# Reviewing nanobody swaps against a PfkB-family carbohydrate kinase

The site considered here is a chemical patchwork of helices, strands and loops, with charged and polar groups sitting beside nonpolar ones. Any polar group that a binder covers gives up its water, and the binder has to make that loss worthwhile. The target is a carbohydrate kinase PfkB domain-containing protein from Xanthomonadaceae, possibly a single domain of it, and the binder is a 113-residue nanobody (VHH). Every structure and binding outcome below is an in silico prediction, and none is a measurement.

Target sequence: MIAEPSNEPTGTGGIYVDAHGRNTIVIGAGANSVLSAAFVDNQRALVASSGVLLAQLESPAETIESALALARECGVLTVLNAAPANAPTSIGLLKLSDVLTPNETEFAALLGRHVGERINADDVAALDGNTLHSLCRKLLPGGTVVVTLGSVGAFISHAEEQLRGDTAAHYRVGAESAQTVDTTGAGDAFNGALVASLAQAPTASFITHVRFATRYAARSTEVEGAATSMPRMVPEPAV

Starting nanobody: DVQLVESGGGLVQPGGSLRLSCAASESILAKGQRAWYRQGPGEQRELVAVIPAGKKAFYADSVKGRFTISRDNAKNMVYLLMSNLRPEDTAVYYCNRQGSKPWGQGTQVTVSS

A model of the two together, with the target as the first chain:
Amino acid sequence: MIAEPSNEPTGTGGIYVDAHGRNTIVIGAGANSVLSAAFVDNQRALVASSGVLLAQLESPAETIESALALARECGVLTVLNAAPANAPTSIGLLKLSDVLTPNETEFAALLGRHVGERINADDVAALDGNTLHSLCRKLLPGGTVVVTLGSVGAFISHAEEQLRGDTAAHYRVGAESAQTVDTTGAGDAFNGALVASLAQAPTASFITHVRFATRYAARSTEVEGAATSMPRMVPEPAV
Amino acid sequence: DVQLVESGGGLVQPGGSLRLSCAASESILAKGQRAWYRQGPGEQRELVAVIPAGKKAFYADSVKGRFTISRDNAKNMVYLLMSNLRPEDTAVYYCNRQGSKPWGQGTQVTVSS
Repeated sequence: MIAEPSNEPTGTGGIYVDAHGRNTIVIGAGANSVLSAAFVDNQRALVASSGVLLAQLESPAETIESALALARECGVLTVLNAAPANAPTSIGLLKLSDVLTPNETEFAALLGRHVGERINADDVAALDGNTLHSLCRKLLPGGTVVVTLGSVGAFISHAEEQLRGDTAAHYRVGAESAQTVDTTGAGDAFNGALVASLAQAPTASFITHVRFATRYAARSTEVEGAATSMPRMVPEPAV
Repeated sequence: DVQLVESGGGLVQPGGSLRLSCAASESILAKGQRAWYRQGPGEQRELVAVIPAGKKAFYADSVKGRFTISRDNAKNMVYLLMSNLRPEDTAVYYCNRQGSKPWGQGTQVTVSS
């Protein structure tokens, strides 16, 4: 008897497929120290069947680079959660990202490291949209930057020829109201929801995916220990 | 770098059909996700259809039911069969993987009576 496919996360070295078997791979949660570049390369068929690959910076840089490069070879959208802020990065690593999702602290760190701009993280949300857009274009000329702004929401900056179905190259999405209990894991909730939505509705505009992710992240702050108790949600259908 | 080359465009009357082709230079990337975009005069490039590796296709609402994306992995080809064409389908059609540079030359489709 041949083993049947599972709808549960595989758990193989920190690579996860969501419970619905949708085309999302998440790298970096749980088992980062054992995940190798060679193991990722051996997962070529799994990656190729995915619509989106999400990585974060708690795994070894070589492993993250291998996963992102493989995804791009397969035509899979790459999303890099730039957490934590002090993780080493290179321009080469950033270029492997189609979408980069820093928070205010991570954004400031990346700007200082790769652009030579000194911005206080506390000031990011107050910068005007044209200034934020210019900084995002310098940081990631060929990809979309989503700067999460906590209770203020998110700022989106697209590359000039890559609006991903949006009508504007940059804009803000306001935060959803929530009865906040615990903000732990809100960034992980945002990234998870964003990539699930991107994988399930690739023809929808990017702002649709961001609005979903913003709502999901707000809901995750209503529960203590959000990273371990994230709500289960199906992405909203594309409009 | 894998090159994606579009062909099959032309002039067609309203209600007509065309099949566009997207050739890939390497078989590994021929099996990955492929998408068709189009850009009309004075318009931004828009996503028309997506075929993920081993998954069902997705379509923009404007073409759903009229266009069909398909693939032939043995030939490293992805196709866009366009049926019941309308003047608003007039555009340069591009094949791409992620909607990012580099873009090919595209293939012109003109729907005119």

Residues are numbered sequentially along each chain, without an antibody numbering scheme. Each step makes one swap in the parent sequence, meaning the best design so far. The starting nanobody has no reliably modelled position on the target.

## Step 1: Gln33→Tyr

What Gln33→Tyr produces, where the target is concerned, is weaker predicted binding. This CDR1 swap replaces a flexible amide with a bulky aromatic ring. Neither version docks convincingly, so contacts cannot explain the drop, and the parent sequence stays.

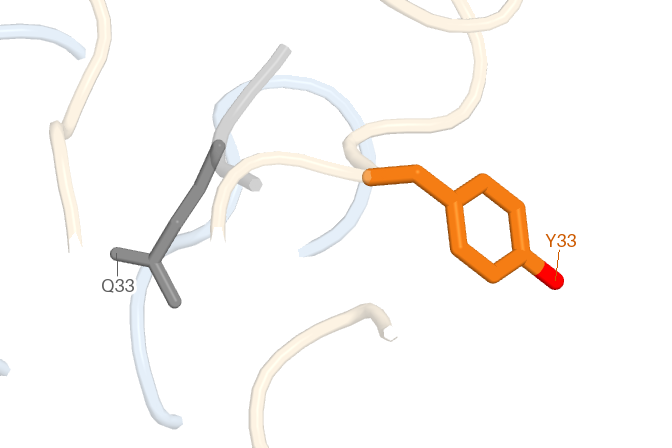
Gln33→Tyr, with the old binder laid onto the new pose and no target residue near enough to draw; close-ups show the old side chain in gray, the new one in orange and target residues in blue. In every panel, a dashed line is a polar contact in that particular model; some don't hold up in repeat predictions, and the text doesn't count them.

## Step 2: Phe58→Asp

For binding to the target, Phe58→Asp is predicted to be detrimental. A hydrophobic ring in CDR2 becomes a small carboxylate, which is generally costly to bury without a partner. The placement is uncertain before and after, so that cost cannot be tied to any contact. Phe58 is kept.

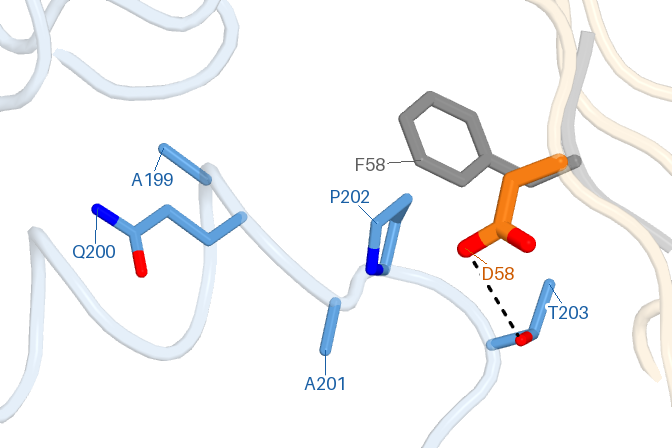
Phe58→Asp, with target residues Ala199 through Thr203.

## Step 3: Gly32→Trp

Gly32→Trp on the target: probable impairment, according to the prediction. The largest side chain enters a CDR1 position that had none, and it also restricts the backbone. The complex remains poorly defined and offers no structural explanation. The swap is dropped.

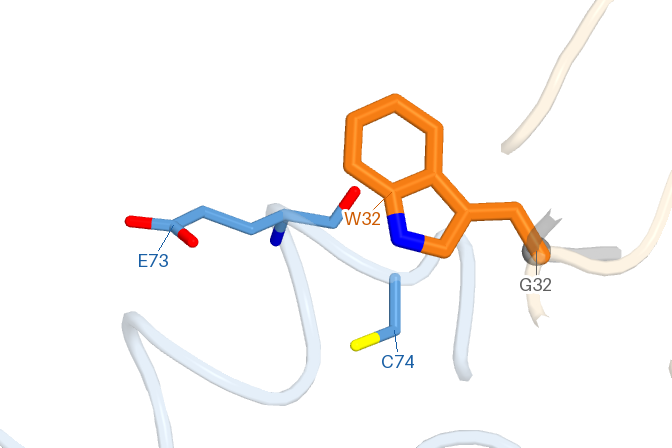
Gly32→Trp, with target residues Glu73 and Cys74.

## Step 4: Gln33→Asp

In this binder, Gln33→Asp reduces predicted binding. Aspartate is shorter than glutamine, carries a negative charge and lacks the amide's hydrogen-bond donor. Two very different replacements have now fallen short of Gln33, though without a trustworthy pose the reason is open. Glutamine stays.

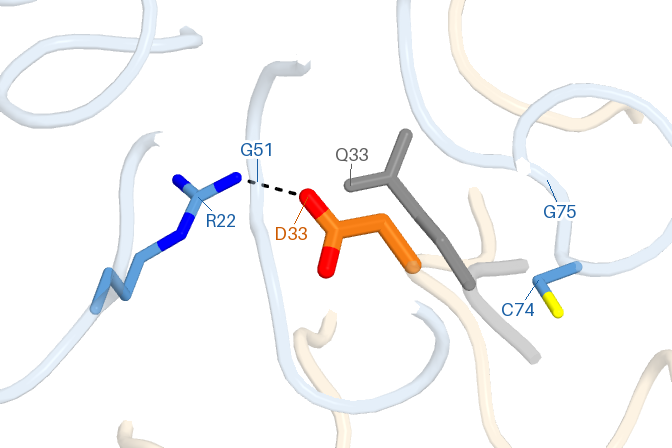
Gln33→Asp, with target residues Arg22, Gly51, Cys74 and Gly75.

## Step 5: Phe58→Trp

The Phe58→Trp mutant is expected to bind the target less avidly than the parent sequence. This swap keeps the CDR2 position aromatic while enlarging the ring system. Again neither design settles into a dependable pose, so there are no contacts to compare, and the starting sequence remains the parent.

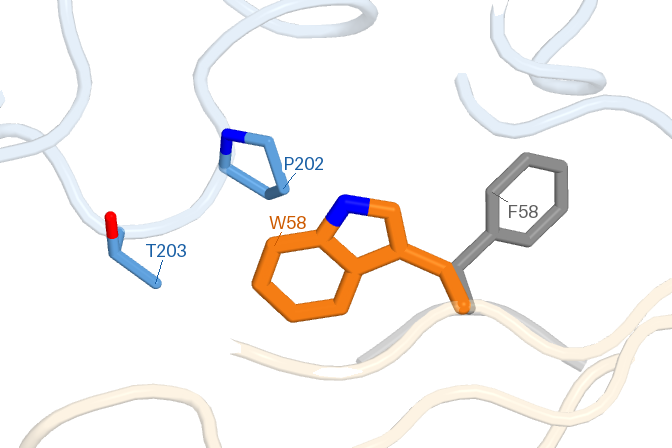
Phe58→Trp, with the old binder laid onto the new pose and target residues Pro202 and Thr203 drawn.

## Step 6: Pro52→Gln

What Pro52→Gln produces is tighter predicted binding to the target. The nanobody now takes up a credible position, in which Gln52 of CDR2 just grazes the target's Asn23, Gly51 and Ala199.

Such light contact hardly accounts for the gain. Removing proline also frees the backbone and restores an amide NH, so the benefit may come from how CDR2 can arrange itself. Gln52 is carried forward.

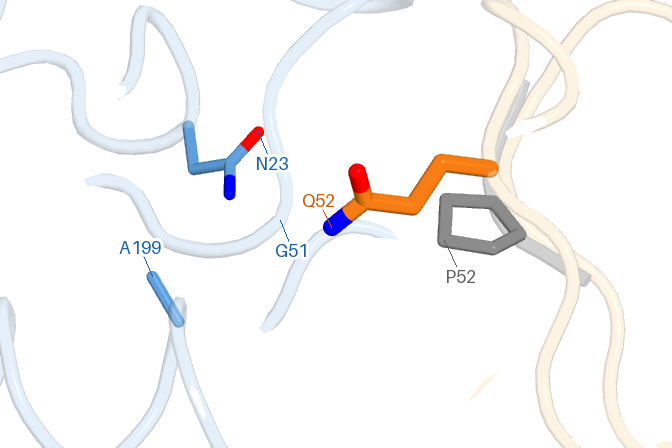
Pro52→Gln, with target residues Asn23, Gly51 and Ala199.

## Step 7: Phe58→Asn

For predicted binding, Phe58→Asn is strongly detrimental. In the parent sequence, the Phe58 ring rests against the target's Pro202, a favorable kind of pairing between an aromatic face and a proline ring. With asparagine, the whole pose becomes unreliable. At this stage the interface appears to depend heavily on that contact, and Phe58 is retained.

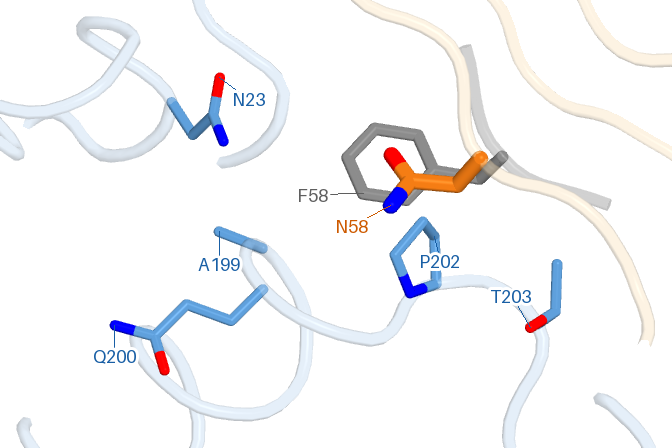
Phe58→Asn, with target residues Asn23, Ala199, Gln200, Pro202 and Thr203.

## Step 8: Phe58→Leu

Phe58→Leu on the target: probable impairment, and a large one in the prediction. Leucine keeps the position hydrophobic, yet the well-defined docking seen with Phe58 against the target's Pro202 disappears here too. Hydrophobicity alone therefore seems insufficient in this parent sequence, and the flat shape of the ring may matter. The swap is discarded.

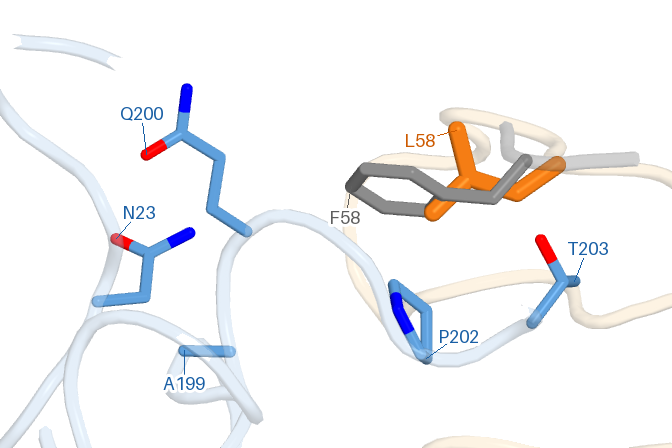
Phe58→Leu, with target residues Asn23, Ala199, Gln200, Pro202 and Thr203.

## Step 9: Gln52→Arg

In this binder, Gln52→Arg boosts predicted binding. Where glutamine only brushed the target, arginine hydrogen-bonds to Asn23, lies against Gly51 and forms another hydrogen bond with the backbone of Ala199.

None of these target residues is acidic. The likely advantage is arginine's reach and its several donor groups, which can turn near misses into real interactions. Arg52 joins the parent sequence.

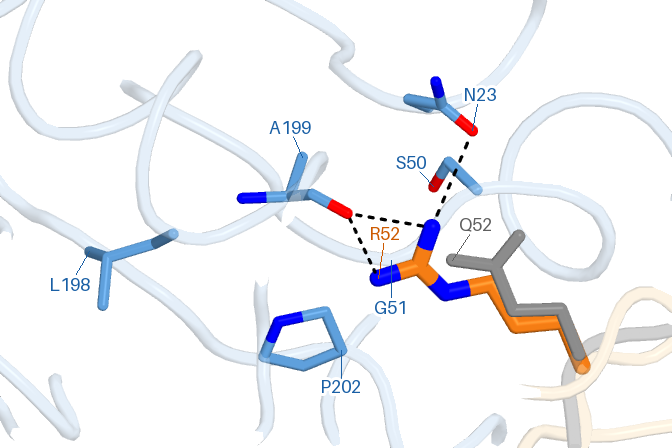
Gln52→Arg, with target residues Asn23, Ser50, Gly51, Leu198, Ala199 and Pro202.

## Step 10: Ser100→Arg

The Ser100→Arg mutant should, by prediction, bind the target far more avidly than the parent sequence. Ser100 in CDR3 makes only glancing contact with the target's Gln162. Arginine forms a salt bridge with the target's Asp98, hydrogen-bonds to the backbones of Arg72 and Val76, and lies along Arg72. This brings two positive charges close together, but the carboxylate and backbone carbonyls plausibly more than compensate.

The effect spreads along CDR3. The binder's Gln98 gains a hydrogen bond to the backbone of the target's Gly75 and settles against Val76 and Leu77, which suggests that Arg100 helps seat the whole loop. The swap is carried forward.

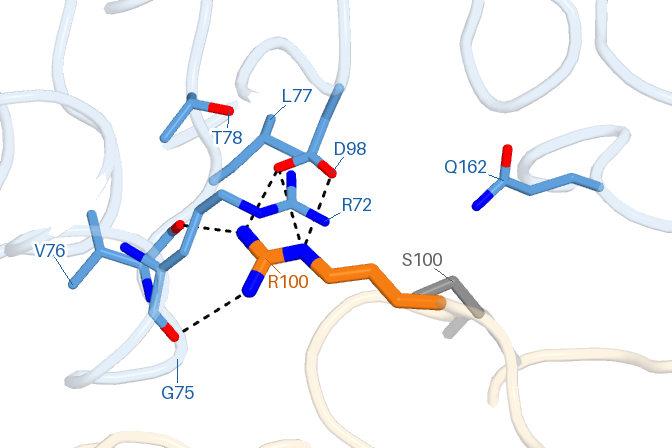
Ser100→Arg, with target residues Arg72, Gly75, Val76, Leu77, Thr78, Asp98 and Gln162.

## Step 11: Gly99→Ser

What Gly99→Ser produces is essentially unaltered predicted binding. Both versions of this CDR3 residue hydrogen-bond through their backbone to the target's Gln162. That bond needs no side chain, which probably explains why a small one makes so little difference. The parent sequence keeps Gly99.

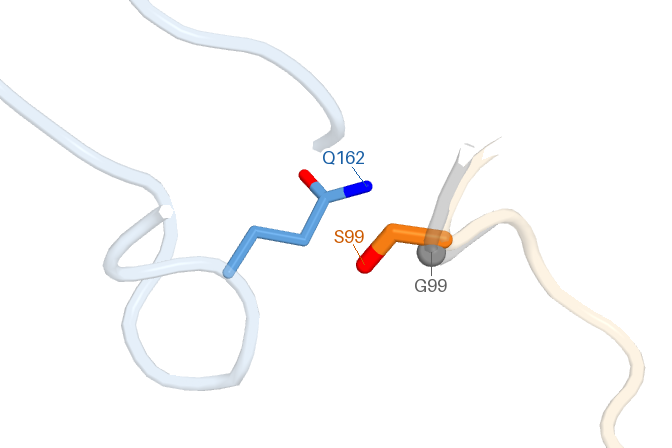
Gly99→Ser, with target residue Gln162.

## Step 12: Arg100→Phe

For binding to the target, Arg100→Phe is computed to be detrimental. Phenylalanine still makes close contact with the target's Arg72 and Asp98, and it removes the like-charge pairing. However, it cannot form the salt bridge or the hydrogen bonds to the Arg72 and Val76 backbones. A new contact between the binder's Ile28 and the target's Arg44 does not make up the difference.

With serine and phenylalanine both trailing arginine, this spot seems to reward long, positively charged donors over bulk alone. Arg100 stays.

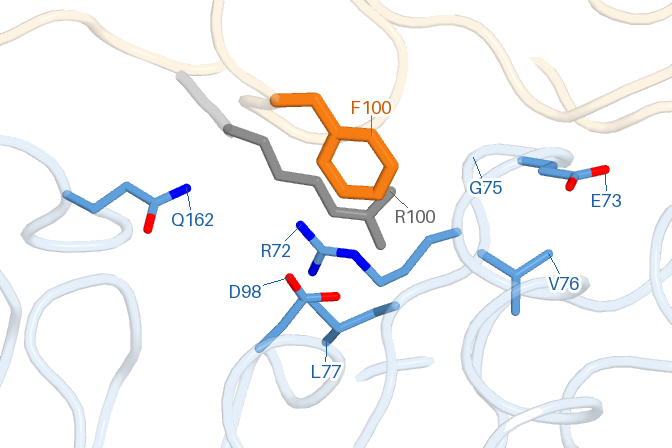
Arg100→Phe, with target residues Arg72, Glu73, Gly75, Val76, Leu77, Asp98 and Gln162.

## Step 13: Phe58→Asn

Phe58→Asn on the target, now alongside Arg52 and Arg100: a probable wash in the prediction. Asparagine sits against the target's Pro202, as phenylalanine does. The binder's Arg52 trades its contact with the target's Gly51 for a hydrogen bond to the backbone of Arg22.

The same swap was very costly in step 7. A reasonable inference is that the two arginines now hold the nanobody well enough to make the ring dispensable, although their separate shares in this tolerance are untested. With nothing gained, Phe58 remains.

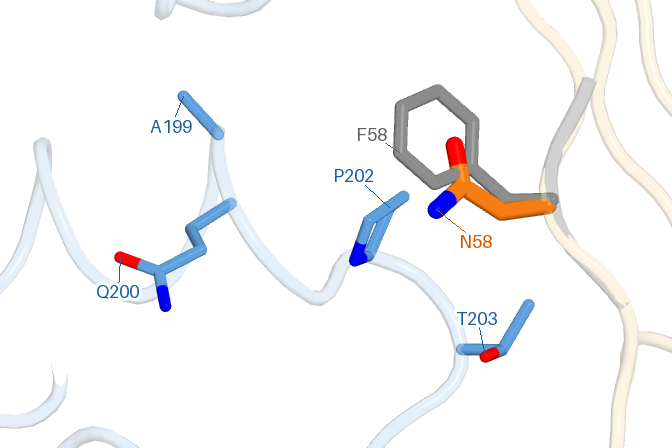
Phe58→Asn, with target residues Ala199, Gln200, Pro202 and Thr203.

## Step 14: Val50→Ile

In this binder, Val50→Ile does not appreciably alter predicted binding. Both branched side chains at this CDR2 position lean on the target's Pro202. The extra carbon apparently fits without finding a new partner, and Val50 is kept.

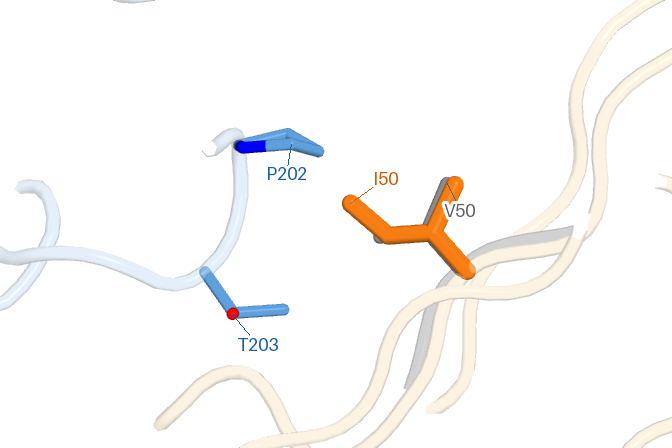
Val50→Ile, with target residues Pro202 and Thr203.

## The resulting design

The best design is Pro52→Arg/Ser100→Arg, reached by way of Gln52. It has a confidently modelled interface, and its predicted binding is far better than that of the starting nanobody.

Final sequence: DVQLVESGGGLVQPGGSLRLSCAASESILAKGQRAWYRQGPGEQRELVAVIRAGKKAFYADSVKGRFTISRDNAKNMVYLLMSNLRPEDTAVYYCNRQGRKPWGQGTQVTVSS

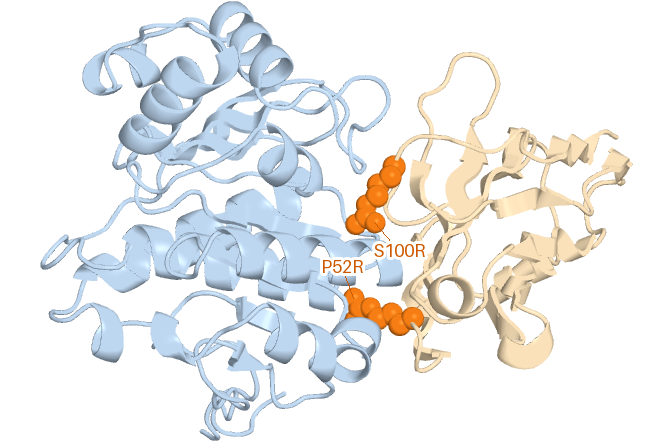
The whole final complex, with the target in pale blue, the binder in pale orange and the side chains that differ from the start as orange spheres.

## What this target wants from a binder

The predictions favor long hydrogen-bond donors that reach the target's backbone. Arginine at binder position 100 is the clearest case, engaging the Arg72 and Val76 backbones while pairing with the target's Asp98. Arginine is also preferred at binder position 52, where the final model keeps the Gly51 contact and the Ala199 backbone bond, though not the earlier bond to Asn23.

The binder's Gln33, Arg97 and Gln98 add further hydrogen bonds to the target backbone from Arg72 to Gly75. These look worth preserving, but positions 97 and 98 are untested, and position 33 was varied only before a reliable pose emerged. Binder position 99 reaches the target's Gln162 through its backbone and accepts glycine or serine.

Around the target's Pro202, the predictions support valine or isoleucine at binder position 50 and phenylalanine as the safest choice at 58, with asparagine tolerated once both arginines are present. The binder's Leu47 and Tyr59 meet the target's Thr203, and its framework Gln44 touches Leu163.

The predictions disfavor proline at binder position 52, serine or phenylalanine at 100, and replacing Phe58 while the rest of the interface is sparse. They also argue, on less certain structural grounds, against tryptophan at 32 and tyrosine or aspartate at 33.